A tryptophan, next to a phenylalanine on a helix near the C terminus, marks the site examined here on an Imm-5-like domain-containing protein from Bacillota. The binder is a 66-residue minibinder. All structures and changes in binding come from computation, and none has been measured at the bench.

Target sequence: MDWIEETKLKLKKKNKILFSDRSILLTDLAEALAGENRRVLILWAFDLAQQTAGVLEERYPFDTRPMRALEVCGLWAQGKVKMPEARRAILDCHRAAKVRDSEEDIALYHAVGQACSVVHTGRHAIGFPIYELTALVRGYGIEACREPVEKRVEEYWEKLRFWSTHEEQAPLQWAEFLR

Starting binder: RELSPEEFQELLDRIFGNPPVRRAEKKARHRAKLATLTEEEKNDPEVMNAAFGRDNNPEEIAEFLQ

This is the structural model for those sequences.
Amino acid sequence: MDWIEETKLKLKKKNKILFSDRSILLTDLAEALAGENRRVLILWAFDLAQQTAGVLEERYPFDTRPMRALEVCGLWAQGKVKMPEARRAILDCHRAAKVRDSEEDIALYHAVGQACSVVHTGRHAIGFPIYELTALVRGYGIEACREPVEKRVEEYWEKLRFWSTHEEQAPLQWAEFLR
Amino acid sequence: RELSPEEFQELLDRIFGNPPVRRAEKKARHRAKLATLTEEEKNDPEVMNAAFGRDNNPEEIAEFLQ
């Protein structure tokens, strides 16, 4: 079955979120992510989410919450910040979505927040594609979204292969709970 | 192709957030952009949206530029 047809059904039902870990586009990626250690997942999610937060920064130059969430949670992953401060930064990013009118932008904020939560909860890694691909469909429209969505999925796989093979070489001191 | 230690550190700095230098450069860029606008342009929502993006709130701009 074509993933476009699957997505059209969710649009017809007026779902806010257009993908899941069982979606045709994502089921294999979700399985691959479940097999990775959390450090790889953090690097993978943050690498991708920097691009997403960059899009939001271009659209809302004075809203620092998405980039700040990545910064604070990156420090958390390195043991330089404790969980309560990091969770507050994640919450601020998700709350920033509530003031936006664009369903595309709302989904991008949640994608960044999901990526940041991977520091604590590896199962949230698939949440970044779920929200970001929802944003791409909303932004391009269902009739024009195939190429950009499929290209982004290819990028998810490329970066996963990169971090799976380079994580141990990263010159990082991980927080104790991530070792 | 393998990354040098320096290239790898730069990649990690990029993906873990905004260093203080990047934040200062962003402030300078936005101040310069604001300085190019006339008072009439600052009151024009279409001009401000083009220059600063959606939902350009004066209070957020002032806070950011402090």

The starting binder, whose position on the target is uncertain, is the first reference. Every swap is in the binder, and each mutant is built on and compared with the current reference.

## Mutant 1

L12I with N56S is predicted to stabilize the complex. The binder now settles into a defined position, with I12, in helix 1, against target W163, P171 and L172, a nonpolar patch suited to isoleucine. S56, in a loop, makes no lasting contact. Both swaps enter the reference.

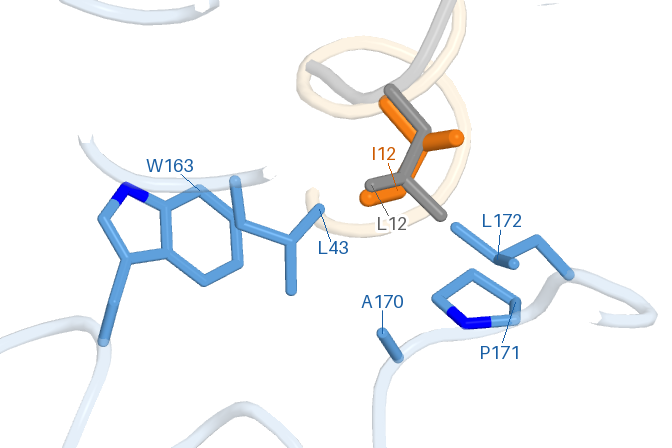
L12I near target W163, P171 and L172, with the old side chain gray, the new one orange and target residues blue. The close-ups each come from a single predicted structure, whose polar contacts are dashed; the text counts only contacts that most of the models share.

## Mutant 2

Together, I15L and P19F are expected to enhance affinity, and both are kept. In helix 1, L15 retains target D47 and W163 and lies against Q50, giving up L43, F46 and a backbone hydrogen bond. F19 reaches target L70 and E71, where proline made no stable contact. Removing proline may also steady the helix.

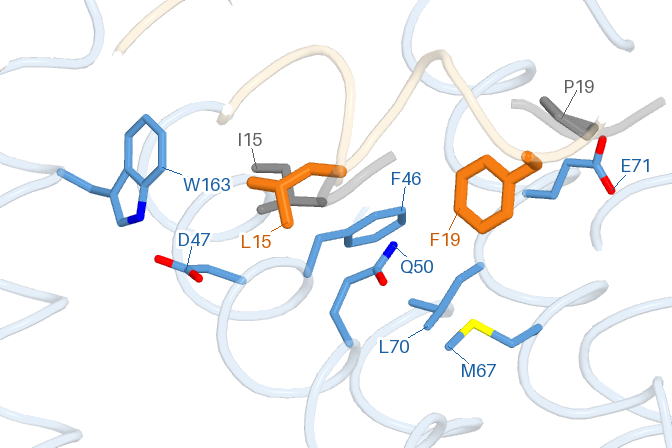
I15L and P19F with target D47, Q50, L70, E71 and W163.

## Mutant 3

The pair L3F and K26E is predicted to destabilize the complex. Loop residue 3 touches target F162 either way. In helix 1, K26 formed a salt bridge with target E57 and a hydrogen bond to the P61 backbone, whereas E26 sets like charges together. Repulsion may contribute, but the swaps are not separated. Neither is retained.

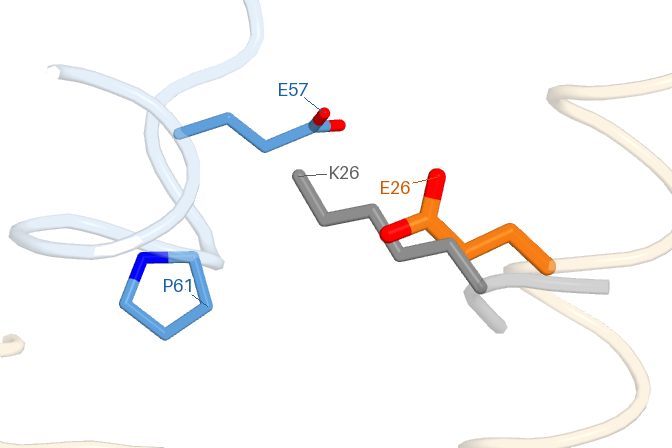
K26E beside target E57 and P61.

## Mutant 4

Affinity is expected to rise with R14Y and E60Q, which join the reference. Y14, in helix 1, rests on target Q50, replacing a backbone hydrogen bond. In helix 4, E60 bridged to target R65 and R100 but sat near D63; neutral Q60 only grazes F62. Relieving that repulsion or adding the tyrosine may outweigh the lost bridges.

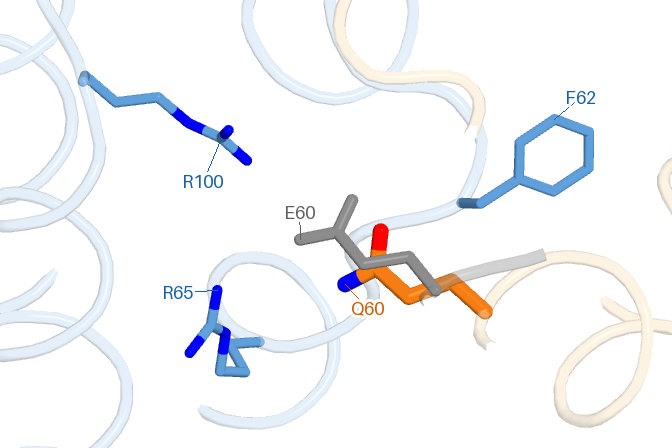
E60Q with target F62, R65 and R100.

## Mutant 5

Combining H30F and I61L is predicted to stabilize the complex. Residue 30, in helix 1, extends its contact from target F62 to P61, while residue 61, in helix 4, stays on F62. Binder Q60 now lies against F62 too. A more hydrophobic cover plausibly suits this nonpolar loop, and both swaps carry forward.

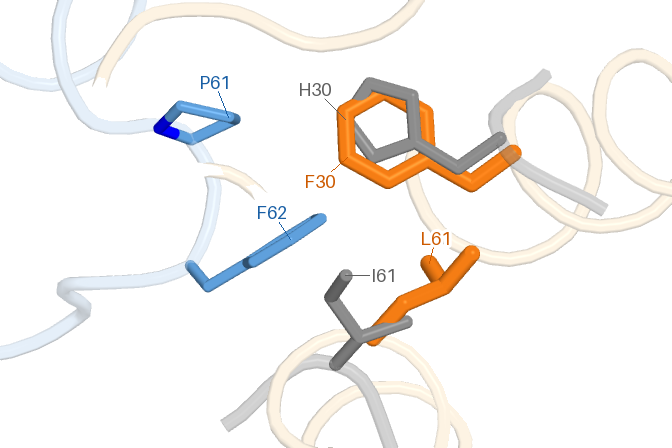
H30F and I61L around target P61 and F62.

## Mutant 6

The loop swaps R54K and D55L are expected to reduce affinity, so the reference stands. R54 lay along target R59 and Y60, with a backbone hydrogen bond to R59 and a salt bridge to D105. K54 keeps the charge but only brushes this region. L55 trades a salt bridge with target R100 for contact with F62, apparently too little compensation.

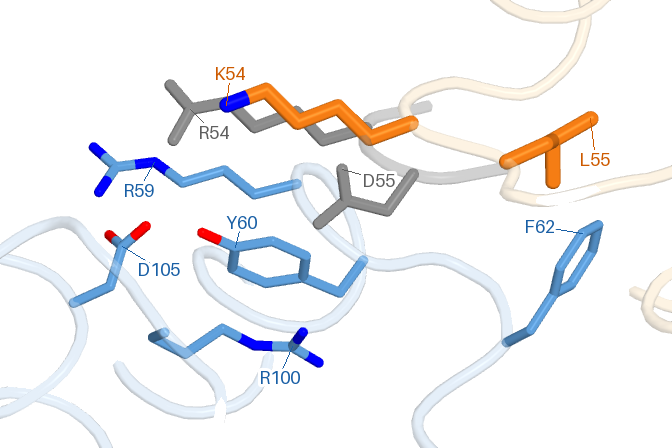
R54K and D55L with target R59, Y60, F62, R100 and D105.

## Mutant 7

S56D plus Q60F is predicted to destabilize the complex and is dropped. Loop residue 56 moves from target F62 to Y60 and takes over binder D55's salt bridge with R100. F60, like the glutamine, contacts target F62. Binder R54 loses its backbone hydrogen bond, suggesting that the rearranged loop fits less well.

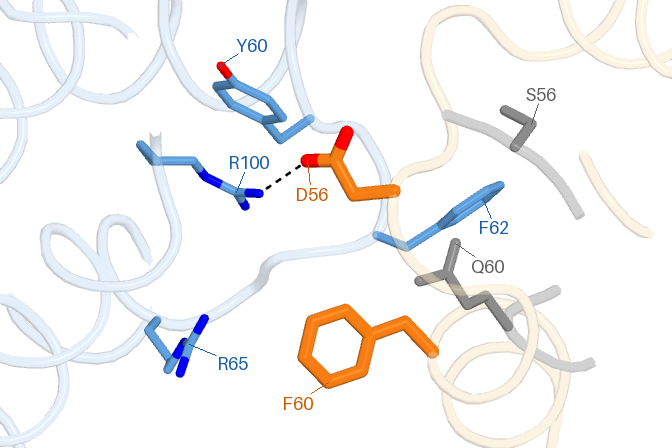
S56D and Q60F near target Y60, F62 and R100, with the old binder laid onto the new pose.

## Mutant 8

R1M, N57T, P58L and F64Y are together expected to enhance affinity, and all are adopted. The flexible N-terminal M1 gains a nonpolar contact with target F162. Loop residue 57 still skims target F62; in helix 4, residue 58 stays clear of the target and Y64 keeps F62 and T64. Binder D55 loses its salt bridge. No single swap can be credited.

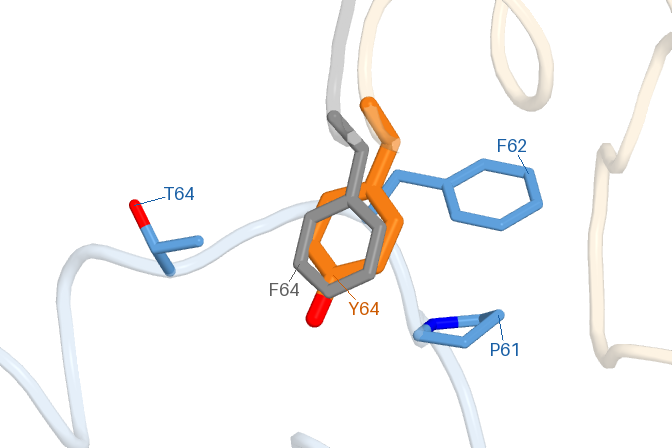
F64Y with target P61, F62 and T64.

## Mutant 9

F19E with R54M is predicted to destabilize the complex severely, and both are discarded. E19 loses the ring's contacts with target L70 and E71, an acidic neighborhood unlikely to welcome glutamate. Uncharged M54 abandons target R59, Y60 and D105 and only grazes R65 and R100. Separate parts of the interface thus lose contacts at once.

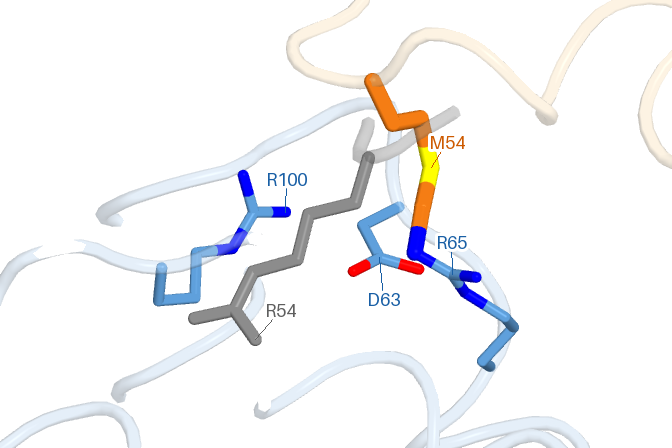
R54M near target D63, R65 and R100, with the old binder laid onto the new pose.

## Mutant 10

Restoring the starting residues through I12L and L61I is expected to reduce affinity. L12 exchanges target L172 for A170, and binder F8 and Q9 come away from P171. I61 still meets target F62, but binder F52 no longer does. Side-chain branching seems to affect how neighbors sit. The reference is unchanged.

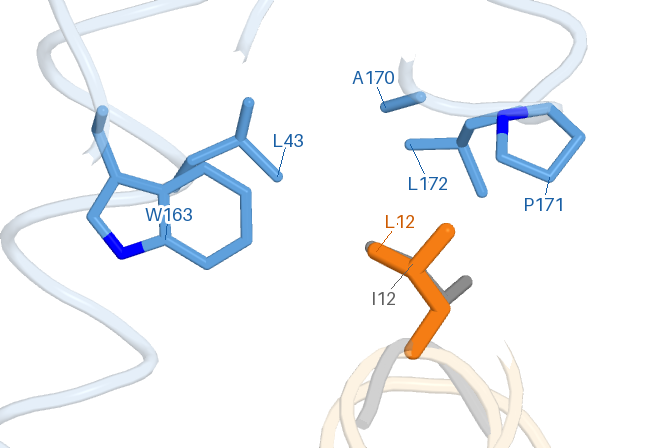
I12L among target W163, A170, P171 and L172.

## Mutant 11

A large predicted drop in affinity follows L15Y and R22Y, both in helix 1. Y15 forms a hydrogen bond with target D47 but loses W163. Y22, replacing an arginine with only marginal contacts, packs against and hydrogen-bonds to target E57. The new polar contacts may not repay the lost packing on tryptophan, and neither swap is kept.

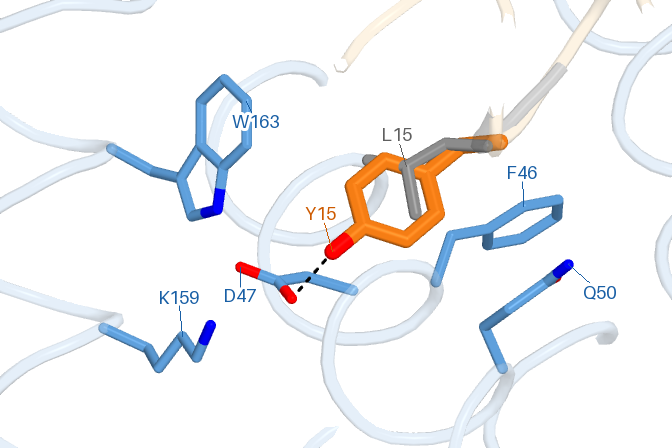
L15Y with target D47, Q50 and W163.

## Mutant 12

With K26E and F30H, predicted stability is essentially unchanged, and the reference stays. E26 again forfeits the lysine's bonds and faces target E57, while H30 keeps F62 but loses P61. Binder D55 regains its bridge to target R100. The contacts do not fully explain this tolerance, which cautions against blaming K26E alone for mutant 3.

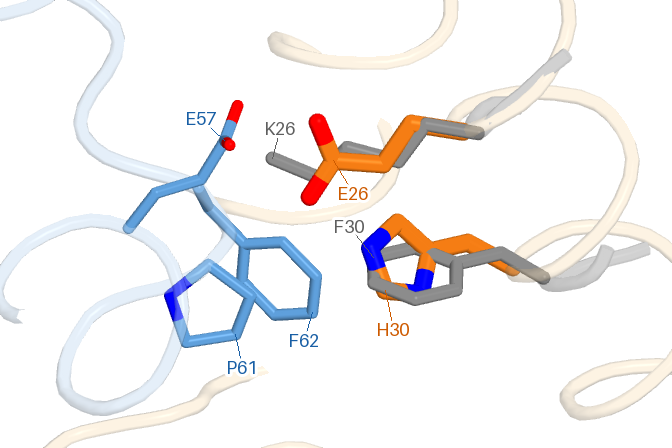
K26E and F30H with target E57, P61 and F62.

## Mutant 13

F8W and R23Q, both in helix 1, are expected to reduce affinity sharply and are set aside. W8 keeps most of the phenylalanine's partners but loses target F162, and binder I12 leaves W163, so the larger ring may displace the helix. Q23 exchanges a salt bridge with target E71 for a hydrogen bond to E57.

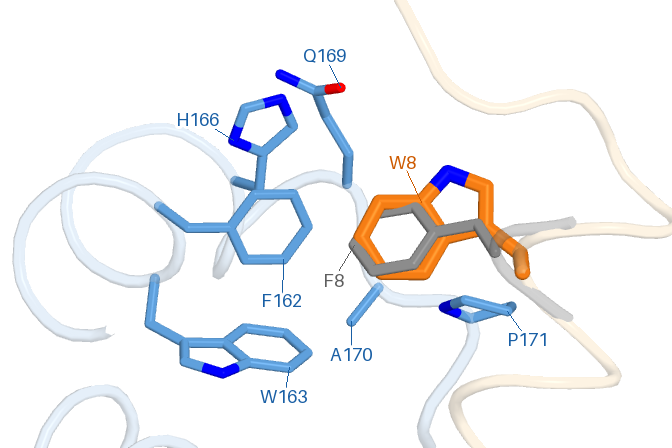
F8W among target F162, W163, H166, Q169, A170 and P171.

## Mutant 14

L15I alongside S56T is predicted to destabilize the complex, leaving the reference in place. I15 regains target F46 and its backbone hydrogen bond to Q50. T56 stays on target F62, but binder F52 loses F62 and binder Y64 loses T64. Either β-branched side chain could be shifting the fit.

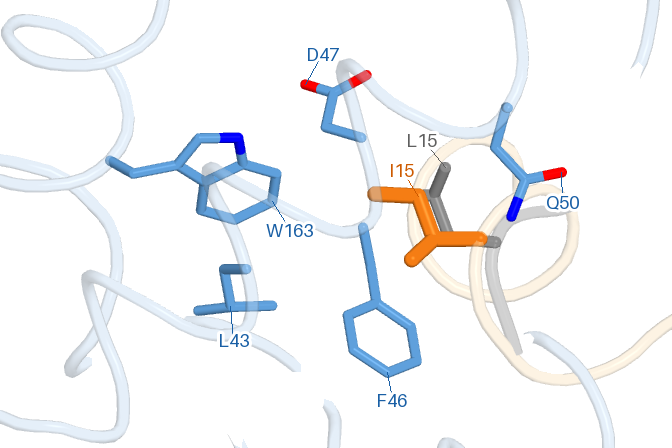
L15I with target F46, D47, Q50 and W163.

## Mutant 15

F8V, F16H, P20W and R54F are predicted to destabilize the complex greatly, and none is kept. The binder can no longer be placed reliably, so the new contacts are unknown. Previously, F8 lay on the target's W163 patch, F16 on L43, F46, G74 and L172, and R54 bridged to D105, while P20 scarcely met E71. Removing several anchors together is a likely cause.

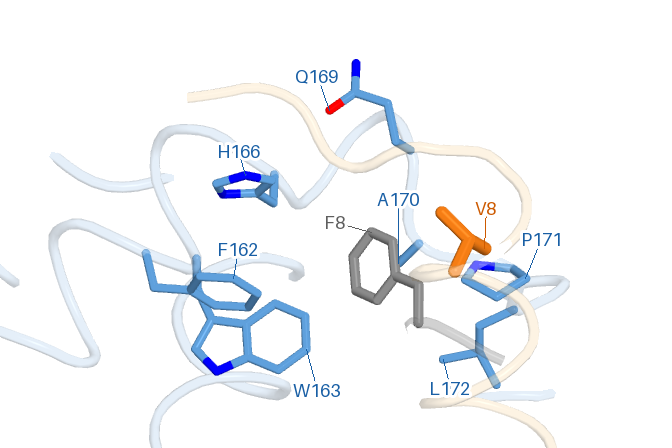
F8V near target F162, W163 and P171, with the mutant laid onto the earlier design's pose.

## What the target favors

The best design is mutant 8, with a confidently modelled interface and far higher predicted affinity than the start.

Final binder: MELSPEEFQELIDYLFGNFPVRRAEKKARFRAKLATLTEEEKNDPEVMNAAFGRDSTLEQLAEYLQ

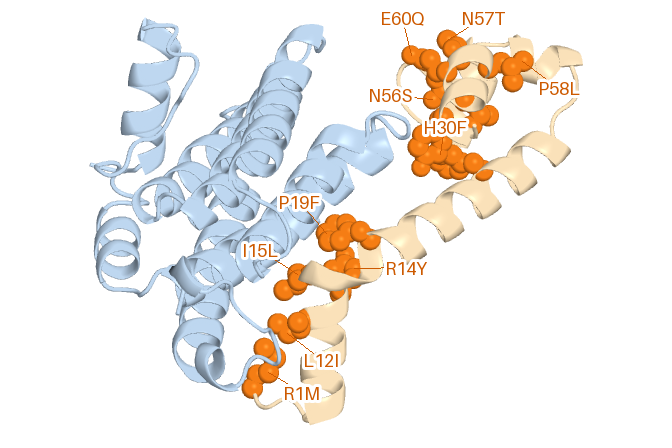
The final complex, target pale blue and binder pale orange, with side chains that differ from the start as orange spheres.

The predictions favor a hydrophobic face on binder helix 1. F8, L11, I12 and L15 gather around target W163, F16 covers target L43, F46 and L172, and F19 lies on target L70 and E71. Binder F30, F52, L61 and Y64 supply aromatic and aliphatic cover for target F62. Arginine is favored at binder 54, beside target D105, and at 23, beside E71. Binder K26 complements target E57 but appears dispensable in at least one combination.

Because the swaps come in groups, warnings about single positions remain inferences. The predictions argue against resizing F8, replacing I12 or L15 even with an isomer, putting acid at 19, substituting R54, and adding bulk or charge at 56.